The target is a kinesin light chain from a fungus of the order Pleosporales, and the sequence used here may represent a single domain of the protein. Its binding site is a largely helical surface that mixes aromatic and polar side chains, and the binder is a helical miniprotein of 90 residues.

The target sequence is: MRALIWKCAITLFSDGRWKEAEDLFEQELQTRKRVLGDEHPHTLSSIGNLASTYGNQGRWKEAEELEVQVMEARKRVLGNEHPHTLTSIDNLA

The starting binder sequence is: SSEKAKRYKELRKKIDKLSTVESMEEFHDSINLEDMKIVAQILADKFVEKRRKKGVSEKQIEKEKKLVKKIGENMVIDKATDELEKELNQ

Predicted complex (target, then binder):
Amino acid sequence: MRALIWKCAITLFSDGRWKEAEDLFEQELQTRKRVLGDEHPHTLSSIGNLASTYGNQGRWKEAEELEVQVMEARKRVLGNEHPHTLTSIDNLA
Amino acid sequence: SSEKAKRYKELRKKIDKLSTVESMEEFHDSINLEDMKIVAQILADKFVEKRRKKGVSEKQIEKEKKLVKKIGENMVIDKATDELEKELNQ
């Protein structure tokens, strides 16, 4: 189930159905917050995905603020032991 | 690079055949982190191909691809997190 949301969202994006893809990521985020908690790594990824849909709407400042929050939360939650902690830092450069 | 190109073709064929929830779950469970990185690239490529076929300008496609790439990176991070949790529970 979890991996399917990204495939569905990218398919919707490719069809020009931007609002439907945003709604999908918003639903994913709310479910993950309820089931896994606000700072679970999968919840943080859902916030990042939603931030990307804000970029498509021209809301670049909001998207950047969310990406910074995701990066900082990932450092707290995943630490140096996670092989991809640095990926979020590259998003700010 | 020829090994990565061979894996790309193999994974892309599998992705093109996914049609049910069960097959998608089996696929997700069957690939490792390095494969998931390749899958993210495959999905970005398929996105670009479809937008180009619809006649979207290359300038607009480049902007859209950056957003899709970020979504794919989050997919890779989730896979890495799942693999780490599996190792810690062993």

At the start, binder helix 2 lies against the target's N-terminus, helix 3 meets target I10, F13, S14 and D15, and helix 4 runs from target W18 past N49 to H42. All structures and binding outcomes described here are computational estimates, and none has been measured. Each variant makes one or more replacements in the binder and is compared with the working design, the best obtained up to that point.

The first variant, L67S, replaces a helix 4 leucine that lies against target S52, G55, N56 and W60. The modelled interface improves, and this becomes the working design. Serine gives up G55 and W60 but hydrogen-bonds to N56 and the backbone of S52, so a small hydroxyl group probably suits this polar patch better than a hydrocarbon chain.

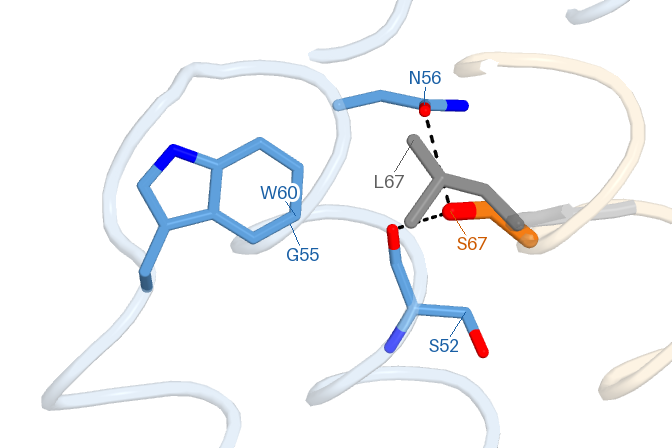
L67S is shown with the old side chain in gray, the new one in orange, and target S52, G55, N56 and W60 in blue. Only one of the repeated predictions is pictured each time, with dashes for its possible hydrogen bonds; the discussion ignores those that don't recur across predictions.

F47Y and E64I are made together, at a phenylalanine touching target F13, S14 and W18 and a glutamate touching W18 and N56. The variant scores far below the working design and is discarded. The binder can no longer be placed reliably on the target, leaving it unclear whether the added hydroxyl, the lost charge or both are responsible.

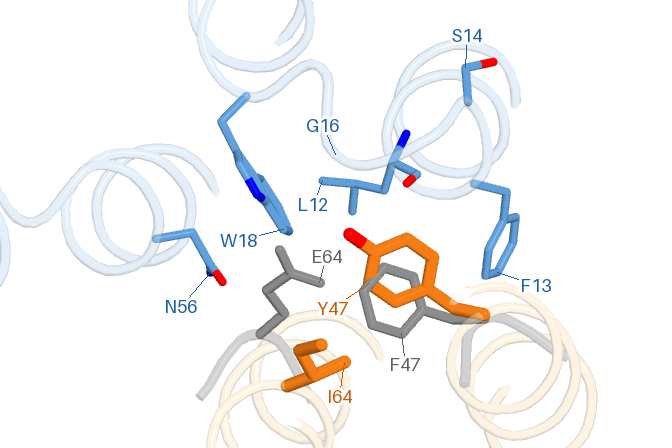
F47Y and E64I are shown with target residues including F13, S14, W18 and N56.

I15V shortens a helix 1 residue that rests on target W6, while G72L replaces a helix 4 glycine with no lasting target contact. This pair is predicted to bind more tightly and is carried forward. V15 loses steady contact in this model and L72 only grazes target A9, although binder K70 gains a salt bridge to target E67. Leucine may stabilize the helix relative to glycine, but neither replacement can be credited alone.

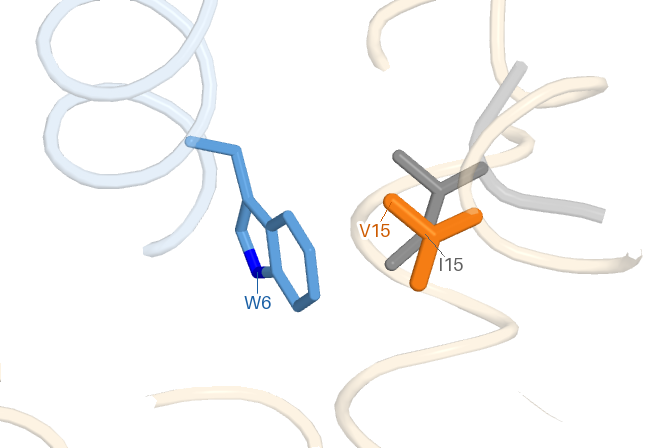
I15V is shown beside target W6.

D82Q alters an aspartate of helix 4 that hydrogen-bonds to target H42. Here the modelled interface deteriorates sharply, and the aspartate stays. Glutamine makes no persistent contact, which suggests that the histidine needs a partner with the shorter reach or negative charge of aspartate.

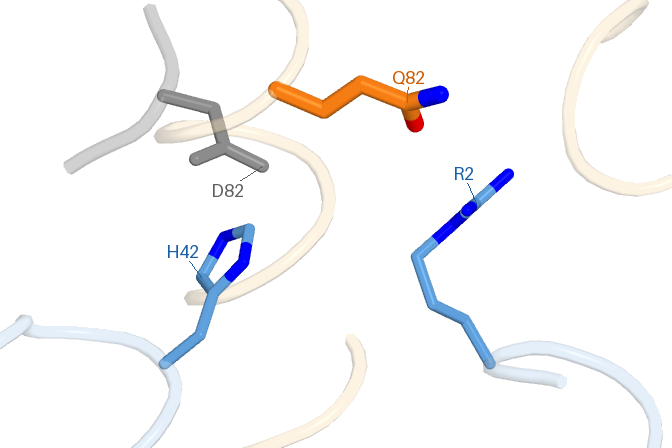
D82Q is shown with target R2 and H42.

The next variant combines I71V, at a residue nestled among target F13, F25, N49 and S52, with L72F, at the leucine that grazes A9. It comes out about level in the prediction and is not adopted. Valine no longer reaches S52, while phenylalanine meets both A9 and F13. The two changes may offset each other, or each may matter little.

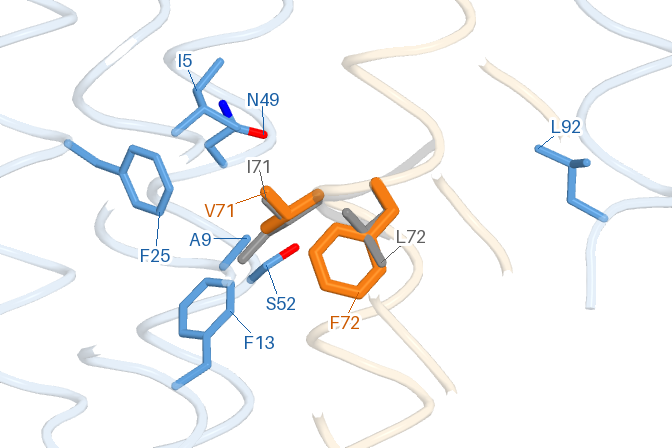
I71V and L72F are shown with target residues including A9, F13, F25, N49 and S52.

N74D and D82A both affect polar residues of helix 4. The asparagine touches target S45 and hydrogen-bonds to target N49 and R74, and the aspartate is the partner of H42. The pair falls far behind in the prediction and is rejected. No dependable binding arrangement emerges. Given the result for D82Q, losing the aspartate could be enough, so the effect of N74D remains unknown.

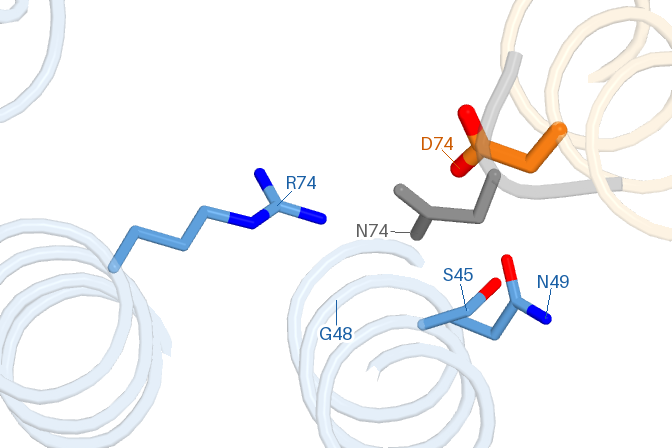
N74D is shown with target S45, G48, N49 and R74.

R51K exchanges basic residues in helix 3, where the arginine leans against target S14. Predicted binding is essentially unchanged, and the working design keeps arginine. Lysine also touches S14 and hydrogen-bonds to its backbone, so either long, positive side chain appears adequate.

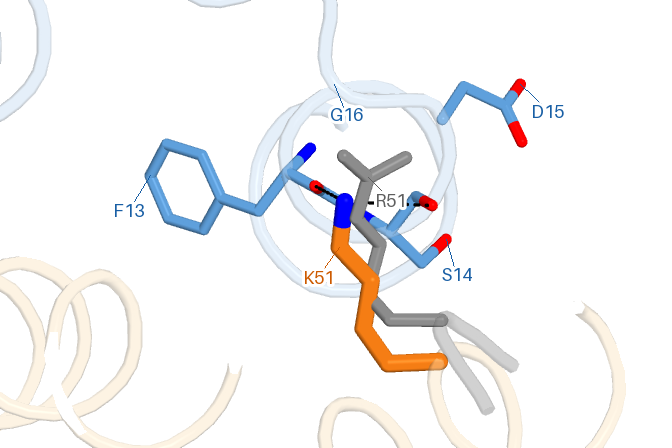
R51K is shown with target F13, S14, D15 and G16.

V68W enlarges a helix 4 valine that sits against target F13 and W18. This variant scores below the working design and is set aside. Tryptophan touches the same aromatic residues, and binder K65 and K69 gain hydrogen bonds near the target's C-terminus. These contacts do not explain the decline, though the large ring may fit the space less well.

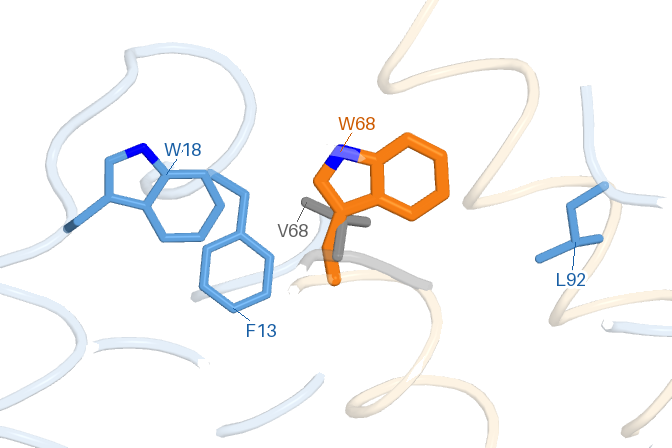
V68W is shown with target F13, W18 and L92.

V39F replaces a helix 3 valine in contact with target W6, and the accompanying V76P replaces a helix 4 valine with no regular target partner. The result is predicted to bind far more weakly and is dropped. The model settles on no credible placement. Proline may disrupt the helix and phenylalanine may crowd W6, but their effects cannot be separated.

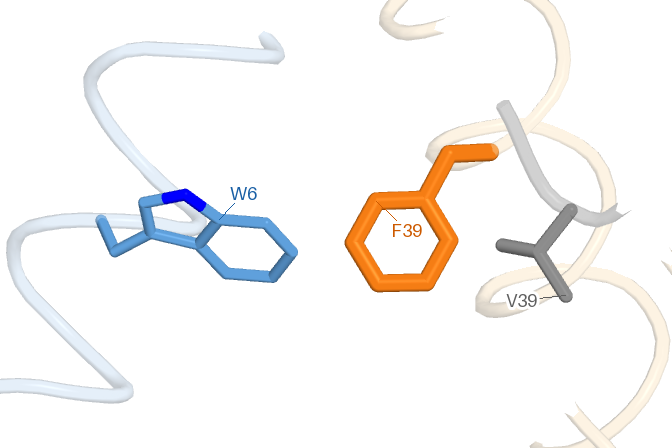
V39F is shown beside target W6.

V21D changes a helix 2 valine touching target A3, and E73I changes a helix 4 glutamate that brushes target T87 and I89. Together they come out ahead in the prediction and enter the working design. D21 keeps the A3 contact and adds a salt bridge to target K7, while I73 settles against I89. Binder Q41, K65 and K69 also gain hydrogen bonds to the target's C-terminal backbone. Both new side chains plausibly complement their neighbours, and either could account for the gain.

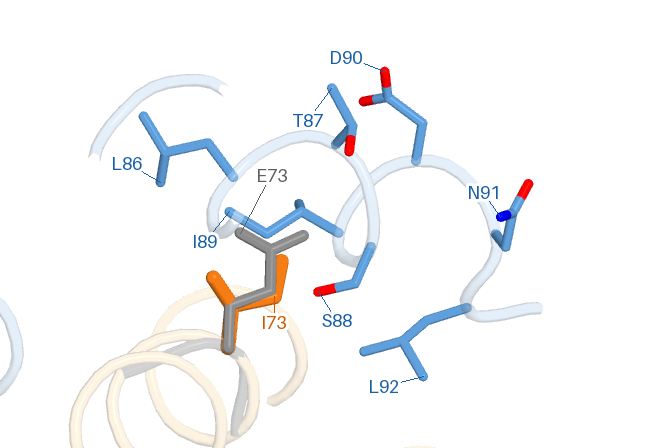
E73I is shown with the target segment from L86 to L92, including I89.

L43Y replaces a helix 3 leucine that contacts target W6 and A9. The variant scores far below the working design, so leucine is retained. Tyrosine holds no steady contact in this model, and binder L18 and F27 lose W6 as well. The larger, more polar ring probably disturbs the cluster around that tryptophan.

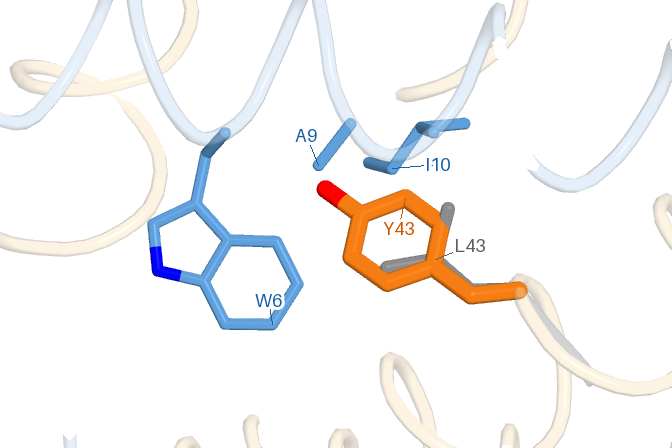
L43Y is shown with target W6, A9 and I10.

K4Y, at a helix 1 lysine with no stable target contact, is paired with H28W, at a helix 2 histidine that touches target R2 and W6 and hydrogen-bonds to the latter. The modelled interface deteriorates greatly, and neither is kept. Y4 remains uninvolved, while W28 touches R2, A3 and W6 without the hydrogen bond. The salt bridge from binder D21 to target K7 also disappears, suggesting a shift in the local fit.

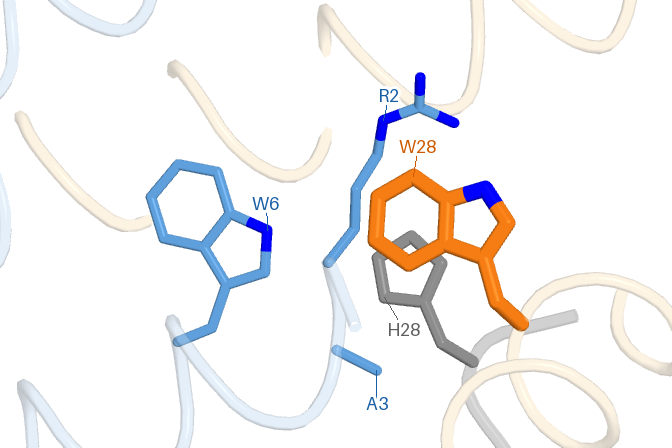
H28W is shown with target R2, A3 and W6.

H28W is then made alone, replacing the same histidine beside target R2 and W6. It is predicted to bind more weakly than the working design and is not retained. The new ring touches only W6, again without the hydrogen bond, and binder L18 and F27 lose that residue. Histidine's smaller size and its hydrogen bond thus seem useful. The steeper fall with K4Y suggests an additional cost, which the contacts at position 4 do not explain.

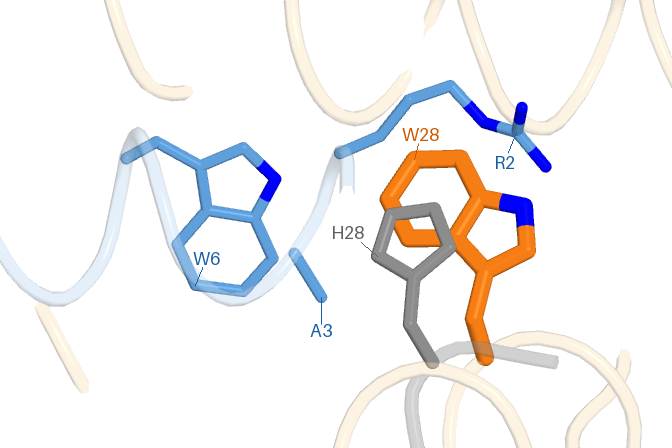
The single replacement H28W is shown with target R2, A3 and W6.

D16E lengthens a helix 1 aspartate that has no consistent contact with the target. The prediction hardly moves, and the working design stands. Glutamate finds no partner either, as might be expected when charge is conserved away from the interface.

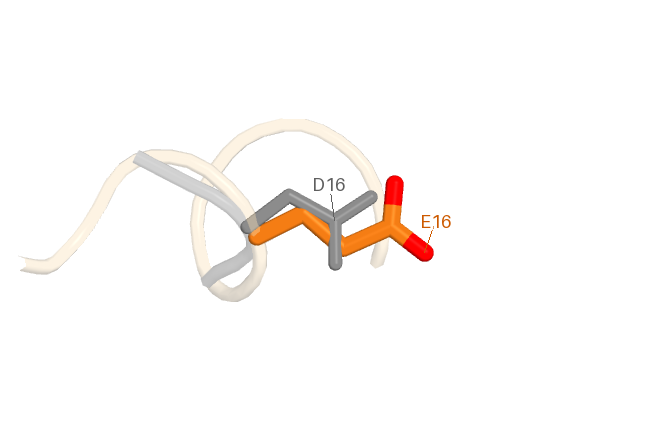
D16E is shown, with no target residue close enough to be drawn.

V68S returns to the valine against target F13 and W18. The variant comes out behind in the prediction, and valine is kept. Serine touches F13 and hydrogen-bonds to target N56 but loses W18, while binder S67 loses its bond to the backbone of target S52. Taken with V68W, this points to a preference for a compact hydrophobic side chain.

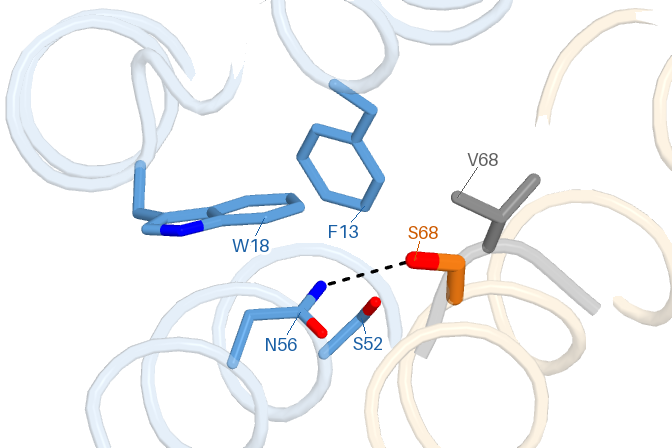
V68S is shown with target F13, W18, S52 and N56.

D29N neutralizes a helix 2 aspartate that forms a salt bridge with target R2, and is combined with L43Y at the leucine contacting W6 and A9. Predicted binding is much weaker, and the pair is discarded. N29 has no lasting contact. Y43 touches W6 this time, but binder L18 and F27 again lose it. Because L43Y alone causes a large decline, the value of the salt bridge cannot be judged.

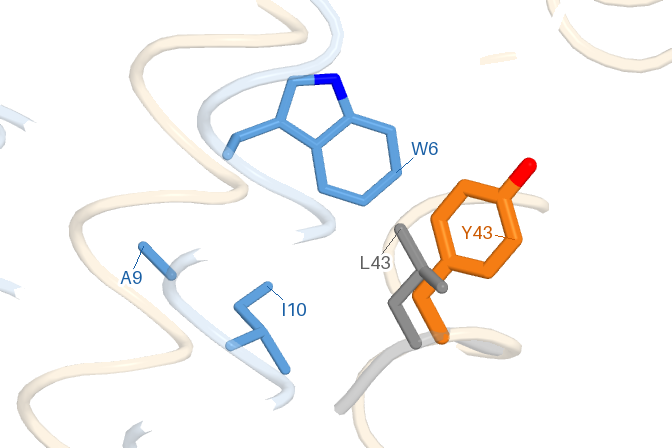
L43Y is shown with target W6, A9 and I10.

K63R replaces a helix 4 lysine that touches target N56 and hydrogen-bonds to its backbone. The variant scores about the same as the working design and is not taken up. Arginine preserves the backbone bond and adds another to N56, which apparently brings no net advantage.

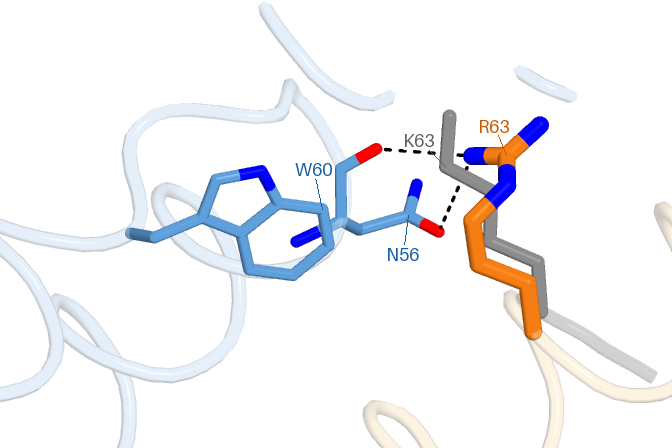
K63R is shown with target N56 and W60.

L18F alters a loop leucine that rests against target W6. The modelled interface deteriorates, and leucine remains. Phenylalanine merely skims target K7, while binder M24 loses its W6 contact and H28 its hydrogen bond. The rigid ring seems to fit this cluster less well than leucine.

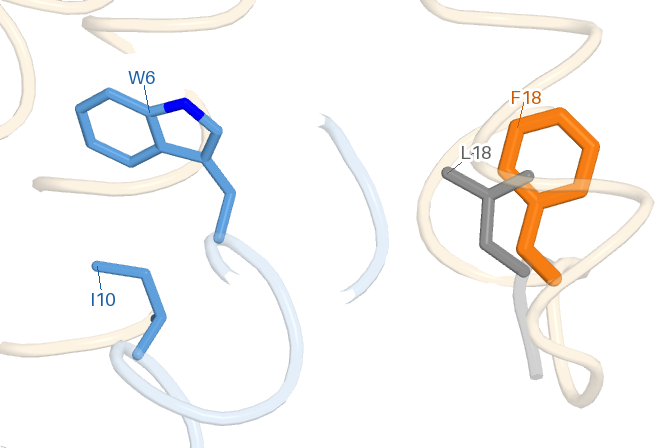
L18F is shown with target W6 and I10.

The best design overall carries I15V, V21D, L67S, G72L and E73I. It scores far above the starting design, and its interface is predicted with confidence.

Its sequence is: SSEKAKRYKELRKKVDKLSTDESMEEFHDSINLEDMKIVAQILADKFVEKRRKKGVSEKQIEKEKKSVKKILINMVIDKATDELEKELNQ

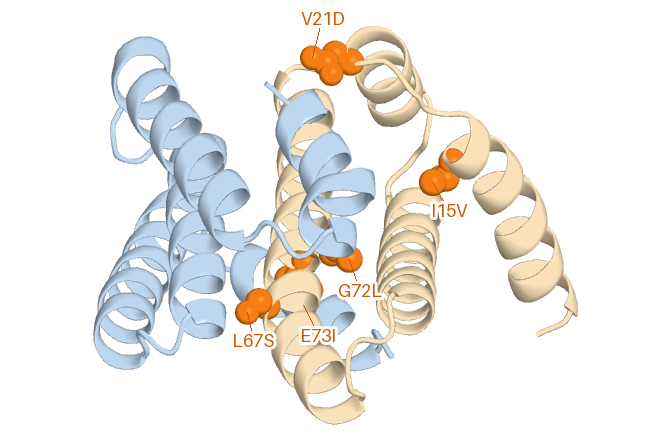
The final complex is shown with the target in pale blue, the binder in pale orange, and side chains that differ from the start as orange spheres.

For this target, the predictions favor a close-fitting cluster around W6, with leucine at binder positions 18 and 43 and a hydrogen-bonding histidine at 28. Target F13 and W18 are best met by a compact hydrophobic residue at 68, with binder F47 and I71 also lying against F13 in the final model. The polar surface favors serine at 67, facing target S52 and N56, and aspartate at 82, facing H42. Binder N74 bonds to target N49 and R74, although its contribution is not isolated. An acid at 21 near target K7 and a hydrophobic residue at 73 near I89 are favored as a pair, as are V15 and L72, while positions 51 and 63 accept either lysine or arginine. The predictions argue against larger aromatic replacements around W6, against tryptophan or serine at 68, and against giving up the aspartate that meets H42.